Student: The target is cystatin-B, a cysteine protease inhibitor, from a fish of the order Cypriniformes. Its sequence is: MSMNMGWKEEEDASPDVQKFCNEVKASIEKKLGKKSIYNAINFRAVETKILYIAKVHVGNNECVHLKMSQSLPCYGGEVKLEQFQYPKSKEDDIEPF

The starting binder is an antibody Fv: VH: EVQLVQSGAEVKKPGESLKISCKGSGYTNDDYTIAWVRQMPGKGLEWMGMIFMDNLATRYSPSFQGQVTISADKSITTAYLQWSSLKASDTAMYYCARDELYDIGAGLYWGQGTLVTVSS VL: DIVMTQTPLSSPVTLGQPASISCRSSQSLVVYGGLNELSWLQQRPGQPPRLLIYKASDRASGVPDRFSGSGAGTDFTLKISRVEAEDVGVYYCMQLSQLPFTFGGGTKVEIK

Backbone model:
């Protein structure tokens, strides 16, 4: 199908997705304050896999949706936090933003 | 269609400053890079550095770090290459080249070149 | 920095005959997914460079099928199956696997 919408369906978080989330943990904690838990649950990515939105459980029945980008390997492959939505629940579907 | 139009040829003296431009058209997002490439008379191509048009970050070849400044004005889709003090050895053709930020190499487009001549 | 070595430096060719240009990199150009970030450029006399081949073997839009790229890792080849007068110029390989991006020294194709 055409990739005009770009976003794939939700997938369970993998160890790689948790690693991406970990790379922006300091940034998000600076914005939200420290959290007791930081576990990726699931995510959505654009077909090119350069933009991700991950649902991360942060304790007290709260989640954050992290929008992240990753640069190409030739540029270093760094993960950057683009935007986030908080508070979210575990039951909130990931809606692209 | 993507087009890159560079500023016109320059004749300068050693010690003078210079800023040349590369204006892009035919695209509506900022998910691309502009690189500058030098070609000295009768010589091959040398990658000088680049600017990421999404966030204006720059990366330089070690050979050109500190020798030139790359910048851009997103509002007019224009990248720049500038010298604070030209040397005769800066005499060359300078090309700009656009590439996709997330699919490198696939959409590489080149400007027509700007000839810079630096002589007494 | 990745050093790119091209051979030959000059390739005089009879019209209609094949030409073959070699490019060797000092390090592997393979990136994630097994892709080889090697491009071939053509520079006709008095013109800017033009993309011919990217990712080692993918032909750019509008490039005739007489141009083909092959190779992997550190050894790459550009072939012109039947050289035409418009193919005169200098050909460069360019690696895009890591910064700074680097070019080969160029191969001049000319009609003899």
């Amino acid at each position: 199908m055409s990739m005009n919408m770009g976003w794939k369906e939700e997938e369970d978080a993998s160890p790689d997705v948790q690693k991406f989330c970990n790379e922006v943990k300091a940034s998000i904690e600076k914005k939200l304050g420290k959290k007791s838990i930081y576990n990726a649950i699931n995510f959505r990515a654009v077909e090119t896999k350069i933009l991700y939105i991950a649902k991360v459980h942060v304790g007290n029945n709260e989640c954050v949706h992290l929008k992240m980008s990753q640069s190409l390997p030739c540029y270093g492959g760094e993960v950057k936090l683009e935007q986030f939505q908080y508070p979210k629940s575990k039951e909130d579907d990931i809606e692209p933003f | 269609e993507v087009q890159l139009v560079q500023s016109g040829a320059e004749v300068k003296k050693p010690g003078e400053s210079l800023k040349i431009s590369c204006k892009g058209s035919g695209y509506t997002n900022d998910d691309y890079t502009i690189a500058w490439v030098r070609q000295m008379p009768g010589k091959g191509l040398e990658w000088m550095g680049m600017i990421f048009m999404d966030n204006l970050a720059t990366r330089y070849s070690p050979s050109f770090q500190g020798q030139v400044t790359i910048s851009a004005d997103k509002s007019i889709t224009t990248a720049y290459l500038q010298w604070s003090s030209l040397k005769a050895s800066d005499t060359a053709m300078y090309y700009c080249a656009r590439d996709e930020l997330y699919d490198i190499g696939a959409g590489l487009y080149w400007g027509q070149g700007t000839l810079v001549t630096v002589s007494s | 920095d990745i050093v790119m070595t091209q051979t030959p430096l000059s390739s005089p060719v009879t019209l209609g005959q094949p030409a073959s240009i070699s490019c060797r990199s000092s390090q592997s150009l393979v990136v994630y997914g097994g892709l080889n970030e090697l491009s071939w450029l053509q520079q006709r006399p008095g013109q800017p460079p033009r993309l011919l081949i990217y990712k080692a073997s993918d032909r750019a839009s509008g490039v005739p099928d007489r141009f083909s790229g092959s190779g992997a890792g550190t050894d790459f080849t550009l072939k012109i199956s039947r050289v035409e007068a418009e193919d005169v110029g200098v050909y460069y390989c360019m690696q895009l696997s890591q910064l700074p991006f680097t070019f080969g020294g160029g191969t001049k194709v000319e009609i003899k």

Which site on the target are we looking at?

Tutor: It covers target residues E47 to I50 and most of S69 to E82, a mix of strands and loops. All structures and outcomes here are computed predictions, unverified by measurement. Binder residues carry VH or VL, numbered sequentially along each chain.

Student: Tell me what VH N55Q/R59L does to affinity for the target.

Tutor: It is predicted to lower it, so the start remains the running best. These CDR-H2 edits lengthen an amide and remove a positive charge. Neither design can be placed reliably on the target, so contacts offer no explanation.

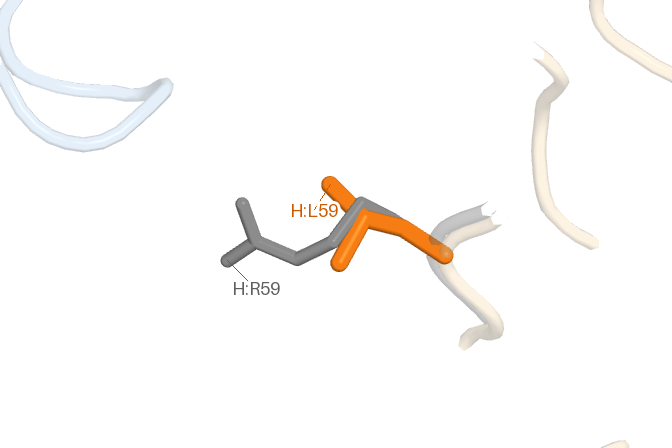
VH R59L, with the old binder laid onto the new pose, shows the old side chain in gray and the new in orange, while target residues, blue in close-ups, are too distant to appear. These views use one predicted model apiece and draw its polar contacts as dashes; only those that persist from model to model count as bonds in the text.

Student: Could VL F101L weaken the interaction?

Tutor: Unlikely; it is predicted to strengthen it greatly, and the edit is kept. The antibody now takes a defined position, with this CDR-L3 leucine against target C74. Leucine may fit there more easily than a rigid ring, though the uncertain starting pose prevents a direct comparison.

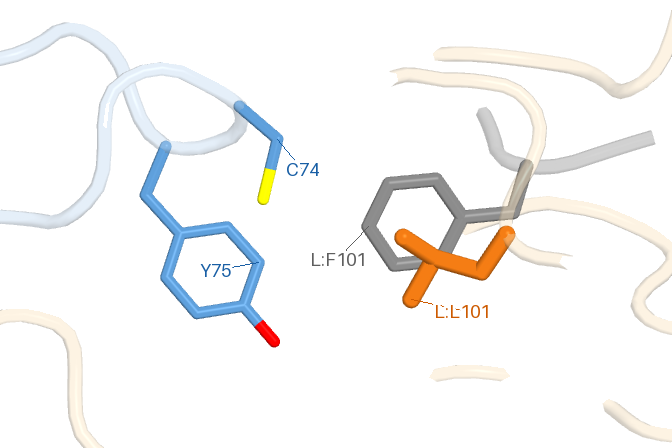
VL F101L is shown with target C74 and Y75.

Student: Classify VL E37M as affinity-enhancing, affinity-reducing or neutral.

Tutor: Affinity-enhancing in the prediction, and it joins the running best. Both side chains at this CDR-L1 position rest against target L72, but nonpolar methionine probably suits a leucine better than charged glutamate does. Elsewhere, VH I104 gains contact with target I50 and L72, and VH D31 with target K80.

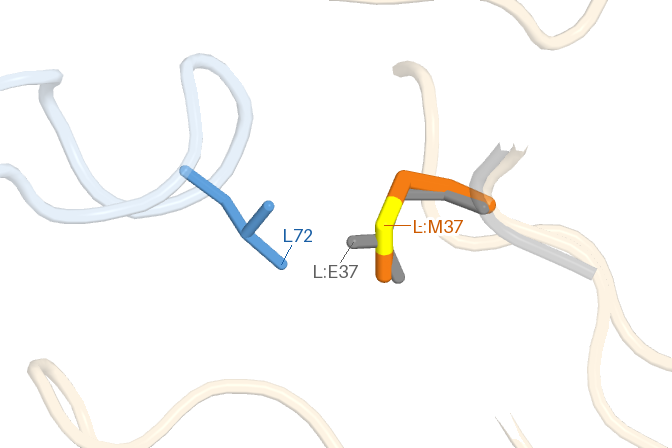
VL E37M is shown beside target L72.

Student: Should VH T33I be avoided?

Tutor: Not necessarily; it is modelled as neutral and is not carried forward. Threonine and isoleucine both lean on target Y75 from CDR-H1, suggesting that the hydroxyl contributes little.

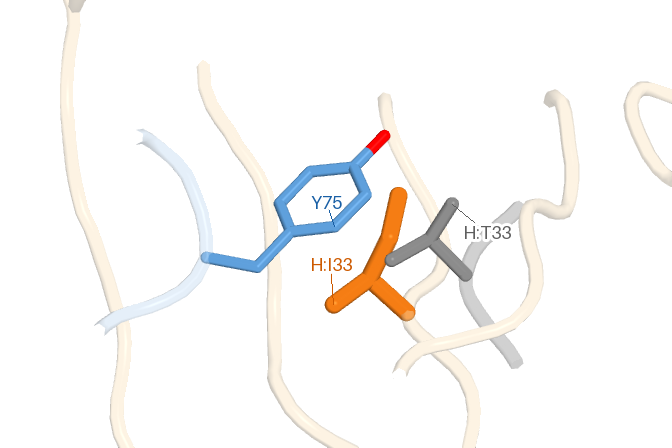
VH T33I is shown beside target Y75.

Student: Would VL L35N disrupt binding?

Tutor: Yes, predicted binding weakens, so leucine stays. This CDR-L1 leucine lies against target T48. Asparagine keeps that contact and adds a hydrogen bond to its backbone, while VH D31 stops packing against target K80. The new bond may not repay the cost of taking an amide out of water and losing nonpolar surface.

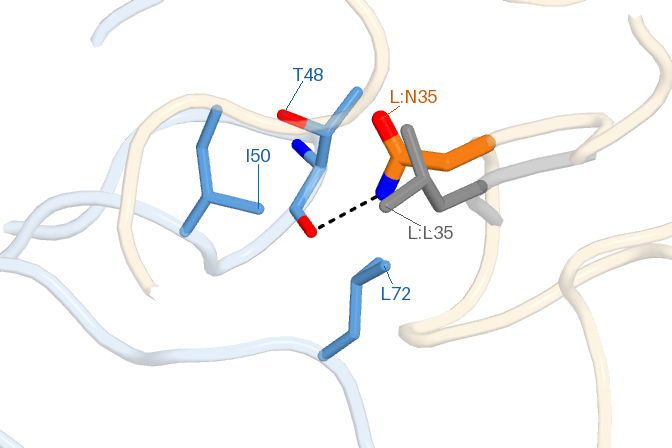
VL L35N is shown with target T48, I50 and L72.

Student: How does VH D99H compare with the running best in affinity?

Tutor: It is expected to fall short and is dropped. In CDR-H3, aspartate and histidine each touch target Y75 and hydrogen-bond to it, so the contacts don't explain the loss. Aspartate's charge or smaller size may matter.

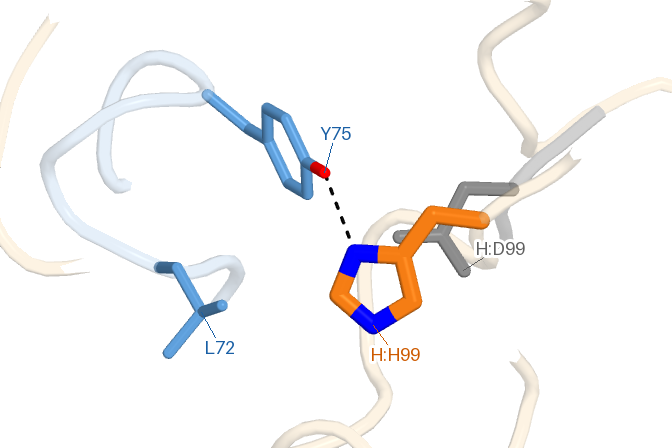
VH D99H is shown with target L72 and Y75.

Student: Tell me what VL Y32L does to affinity.

Tutor: It sharply lowers predicted affinity, so tyrosine stays. That CDR-L1 tyrosine nestles among target I50, Q70, L72 and P73 and hydrogen-bonds to the backbone of target S71. Leucine retains only target P73, and VH D31 loses its packing with target K80. The broad ring and its hydroxyl seem to span a patch that leucine cannot.

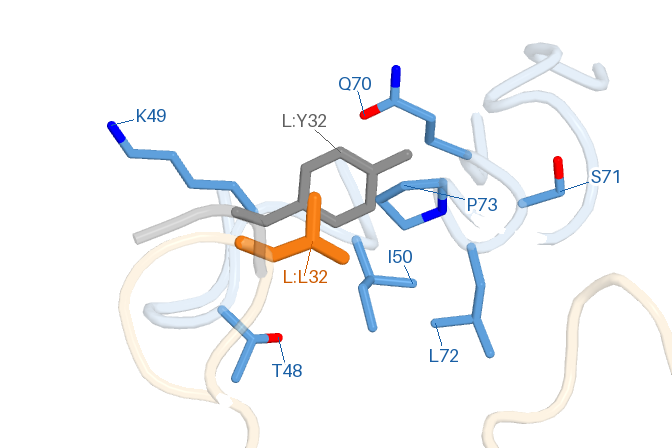
VL Y32L is shown with target I50 and Q70 through P73.

Student: Could VH F52R weaken the interaction?

Tutor: Unlikely; it is expected to stay similar, and the running best is unchanged. This CDR-H2 phenylalanine rests on target Y75. Arginine instead hydrogen-bonds to that residue's backbone and forms a salt bridge with target E78. However, VH D54 now sits near that same negative charge, and VH D31 no longer packs against target K80. The gains and costs plausibly cancel.

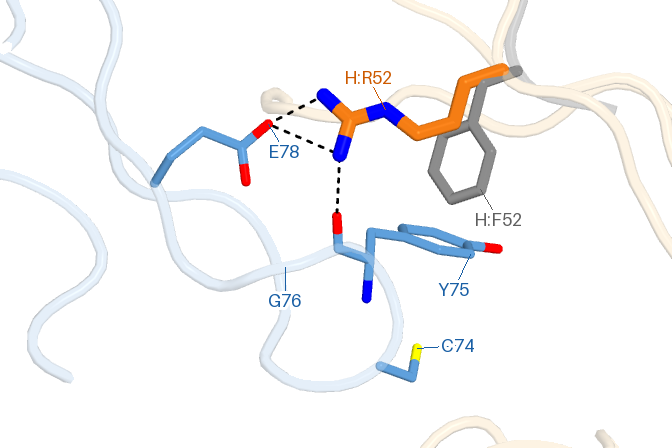
VH F52R is shown with target Y75 and E78.

Student: Classify VL Y32R/L35Q as affinity-enhancing, affinity-reducing or neutral.

Tutor: Strongly affinity-reducing in the prediction, and neither edit is kept. Arginine hydrogen-bonds to target Q70 and the backbones of target Q70 and S71. It still lies against target Q70 and P73, but gives up tyrosine's contacts with target I50 and L72. Glutamine, like leucine, touches target T48.

CDR-H3 gains hydrogen bonds through its backbone to target L72 and Y75, while VH D31, VH T33 and VH I104 lose packing with target K80, Y75 and I50, respectively. Extra polar bonds apparently cannot replace the nonpolar fit, though the blame cannot be divided between the edits.

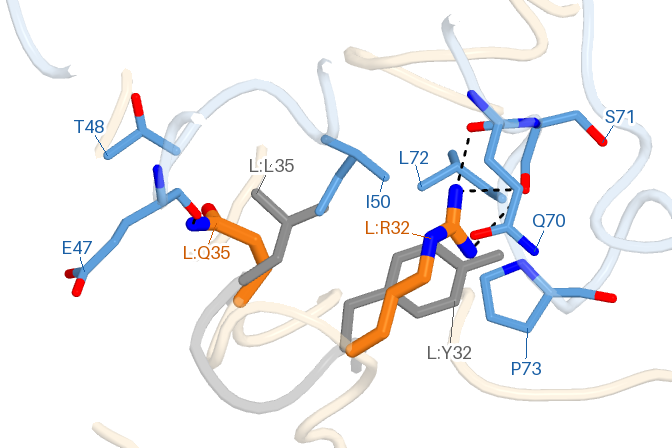
VL Y32R/L35Q is shown with target T48, I50 and Q70 through P73.

Student: Should VH L101N be avoided?

Tutor: Not necessarily; computed binding is about the same, and leucine is retained. Both residues touch target Y75 from CDR-H3. With asparagine, this position gains a backbone-to-backbone hydrogen bond with target L72, and the VH A106 backbone bonds to target Y75. That may offset the packing lost between VH I104 and target I50 and L72, and between VH D31 and target K80.

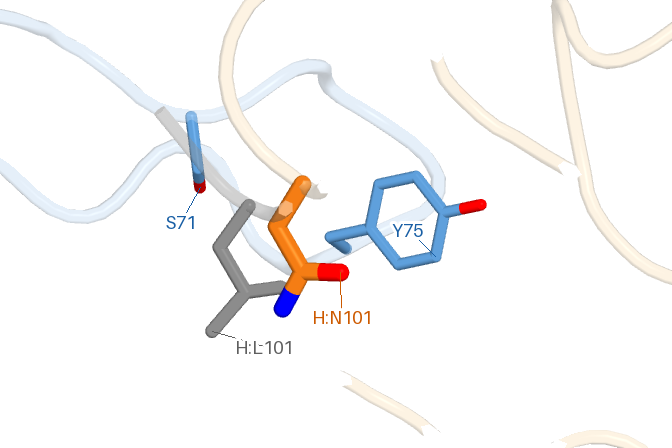
VH L101N is shown with target S71 and Y75.

Student: Would VH M50I/VL M37Y disrupt binding?

Tutor: Yes, predicted binding is severely disrupted, so both methionines stay. VH M50 in CDR-H2 lies against target Y75, and VL M37 against target L72, whereas the variant has no dependable placement. A branched chain or a bulky ring may fit poorly where flexible methionine sits, but either edit could be responsible.

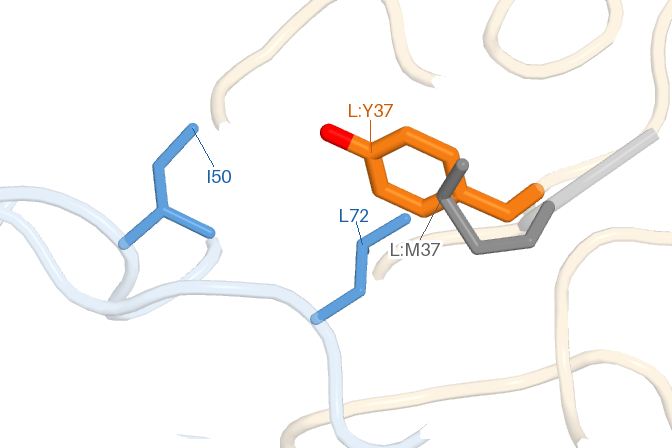
VL M37Y, with the variant laid onto the earlier design's pose, is shown with target I50 and L72.

Student: How does VH Y102D/VL L35Q compare with the running best?

Tutor: It is expected to fall far short and is dropped. VH Y102 in CDR-H3 spreads across target S69, Q70, S71, V79 and K80, while VL L35 meets target T48. After the edits, the antibody's position becomes uncertain. A small, charged aspartate probably cannot cover the tyrosine's patch, although the glutamine may also contribute.

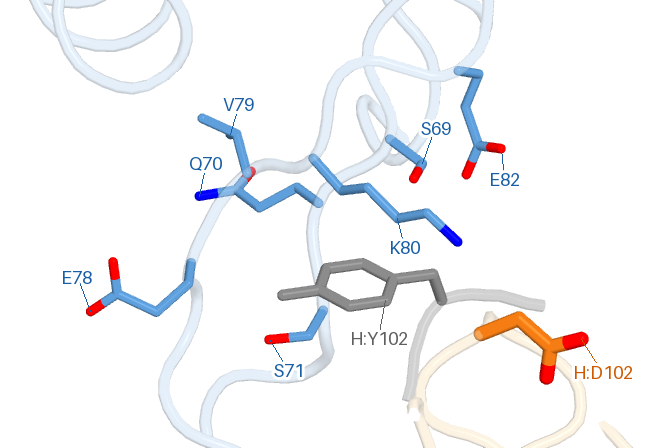
VH Y102D, with the variant laid onto the earlier design's pose, is shown with target S69 through S71, V79 and K80.

Student: Tell me what VL M37W does to affinity.

Tutor: It greatly lowers modelled affinity, so methionine stays. Both side chains touch target L72, so the contacts alone don't account for the drop. Tryptophan may simply be too large, which would also fit the result for the pair containing VL M37Y.

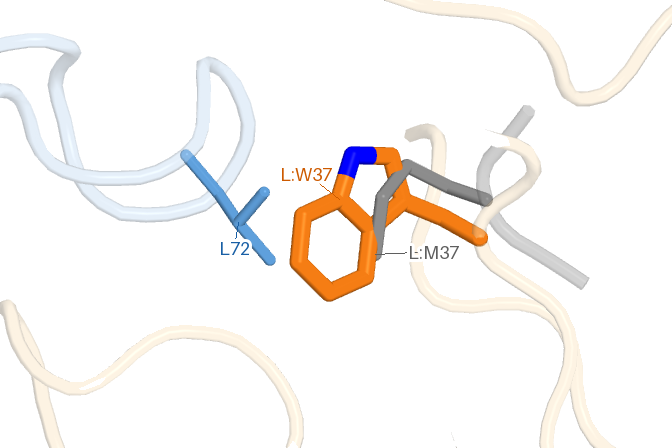
VL M37W is shown beside target L72.

Student: Could VH F52L/VL L101F weaken the interaction?

Tutor: Yes, it is predicted to weaken it, and neither edit is kept. Leucine at VH 52 only grazes target Y75, where phenylalanine rests against it. The ring restored at VL 101 keeps leucine's contact with target C74 and also reaches target Y75. The earlier single edit favors leucine at VL 101, so the reversal probably contributes, but its share is unknown.

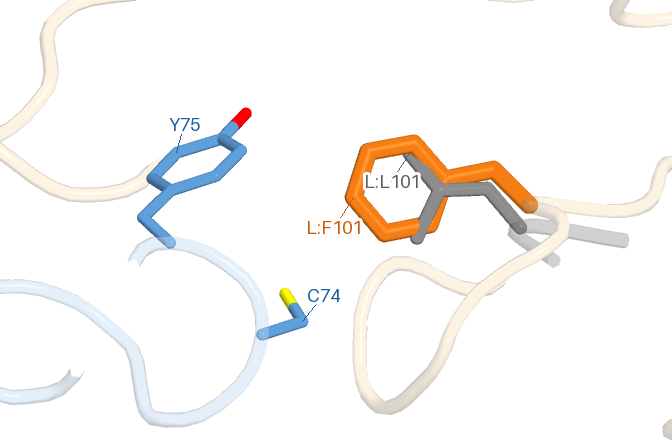
VL L101F is shown with target C74 and Y75.

Student: Classify VH G105D/VL G34T as affinity-enhancing, affinity-reducing or neutral.

Tutor: Affinity-enhancing as computed, and both edits are kept. Glycine at VH 105 in CDR-H3 has no lasting contact with the target, whereas aspartate forms a salt bridge with target K49. In CDR-L1, VL 34 goes from brushing target T48 to brushing target E47. VH D31 loses its packing against target K80, though a salt bridge links them. The new charge pair is a plausible source of the gain, but neither edit is tried alone.

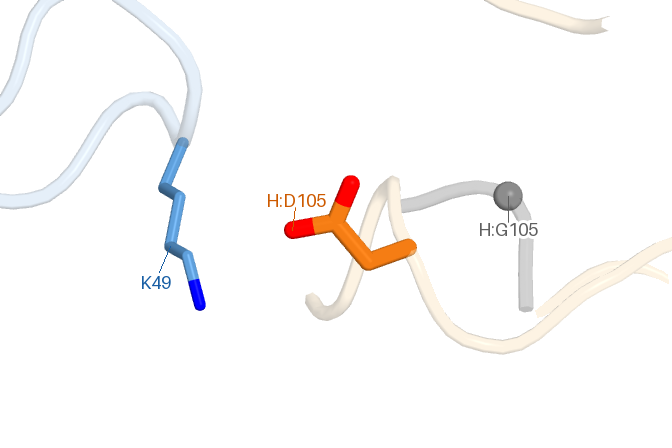
VH G105D is shown beside target K49.

Student: Which design comes out best overall?

Tutor: The one carrying VH G105D and VL G34T/E37M/F101L. It is predicted to bind far better than the start, with a confidently modelled interface. Its sequence is: VH: EVQLVQSGAEVKKPGESLKISCKGSGYTNDDYTIAWVRQMPGKGLEWMGMIFMDNLATRYSPSFQGQVTISADKSITTAYLQWSSLKASDTAMYYCARDELYDIDAGLYWGQGTLVTVSS VL: DIVMTQTPLSSPVTLGQPASISCRSSQSLVVYGTLNMLSWLQQRPGQPPRLLIYKASDRASGVPDRFSGSGAGTDFTLKISRVEAEDVGVYYCMQLSQLPLTFGGGTKVEIK

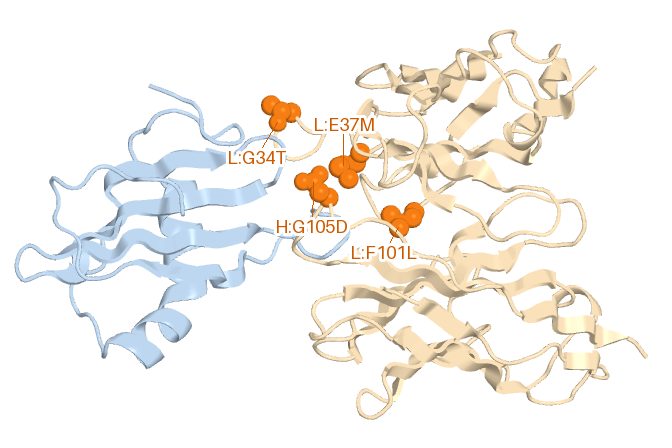
The whole final complex is shown with the target in pale blue, the binder in pale orange and the side chains that differ from the start as orange spheres.

Student: What does this target want from a binder?

Tutor: The predictions favor a close, largely nonpolar fit around target L72 to Y75. That means methionine at VL 37 against target L72, leucine at VL 101 against target C74, and tyrosine at VL 32 spanning target I50 and Q70 to P73. VH T33, M50, F52, D99 and L101 surround target Y75, with aspartate preferred to histidine at VH 99 and some latitude at VH 33, 52 and 101.

They also favor leucine at VL 35 beside target T48. Tyrosine at VH 102 and aspartate at VH 105, facing target K49, look useful too, though the evidence comes from paired edits. They argue against bulky rings at VL 37 and VL 101, and against trading the packing of VL Y32 or VL L35 for extra hydrogen bonds.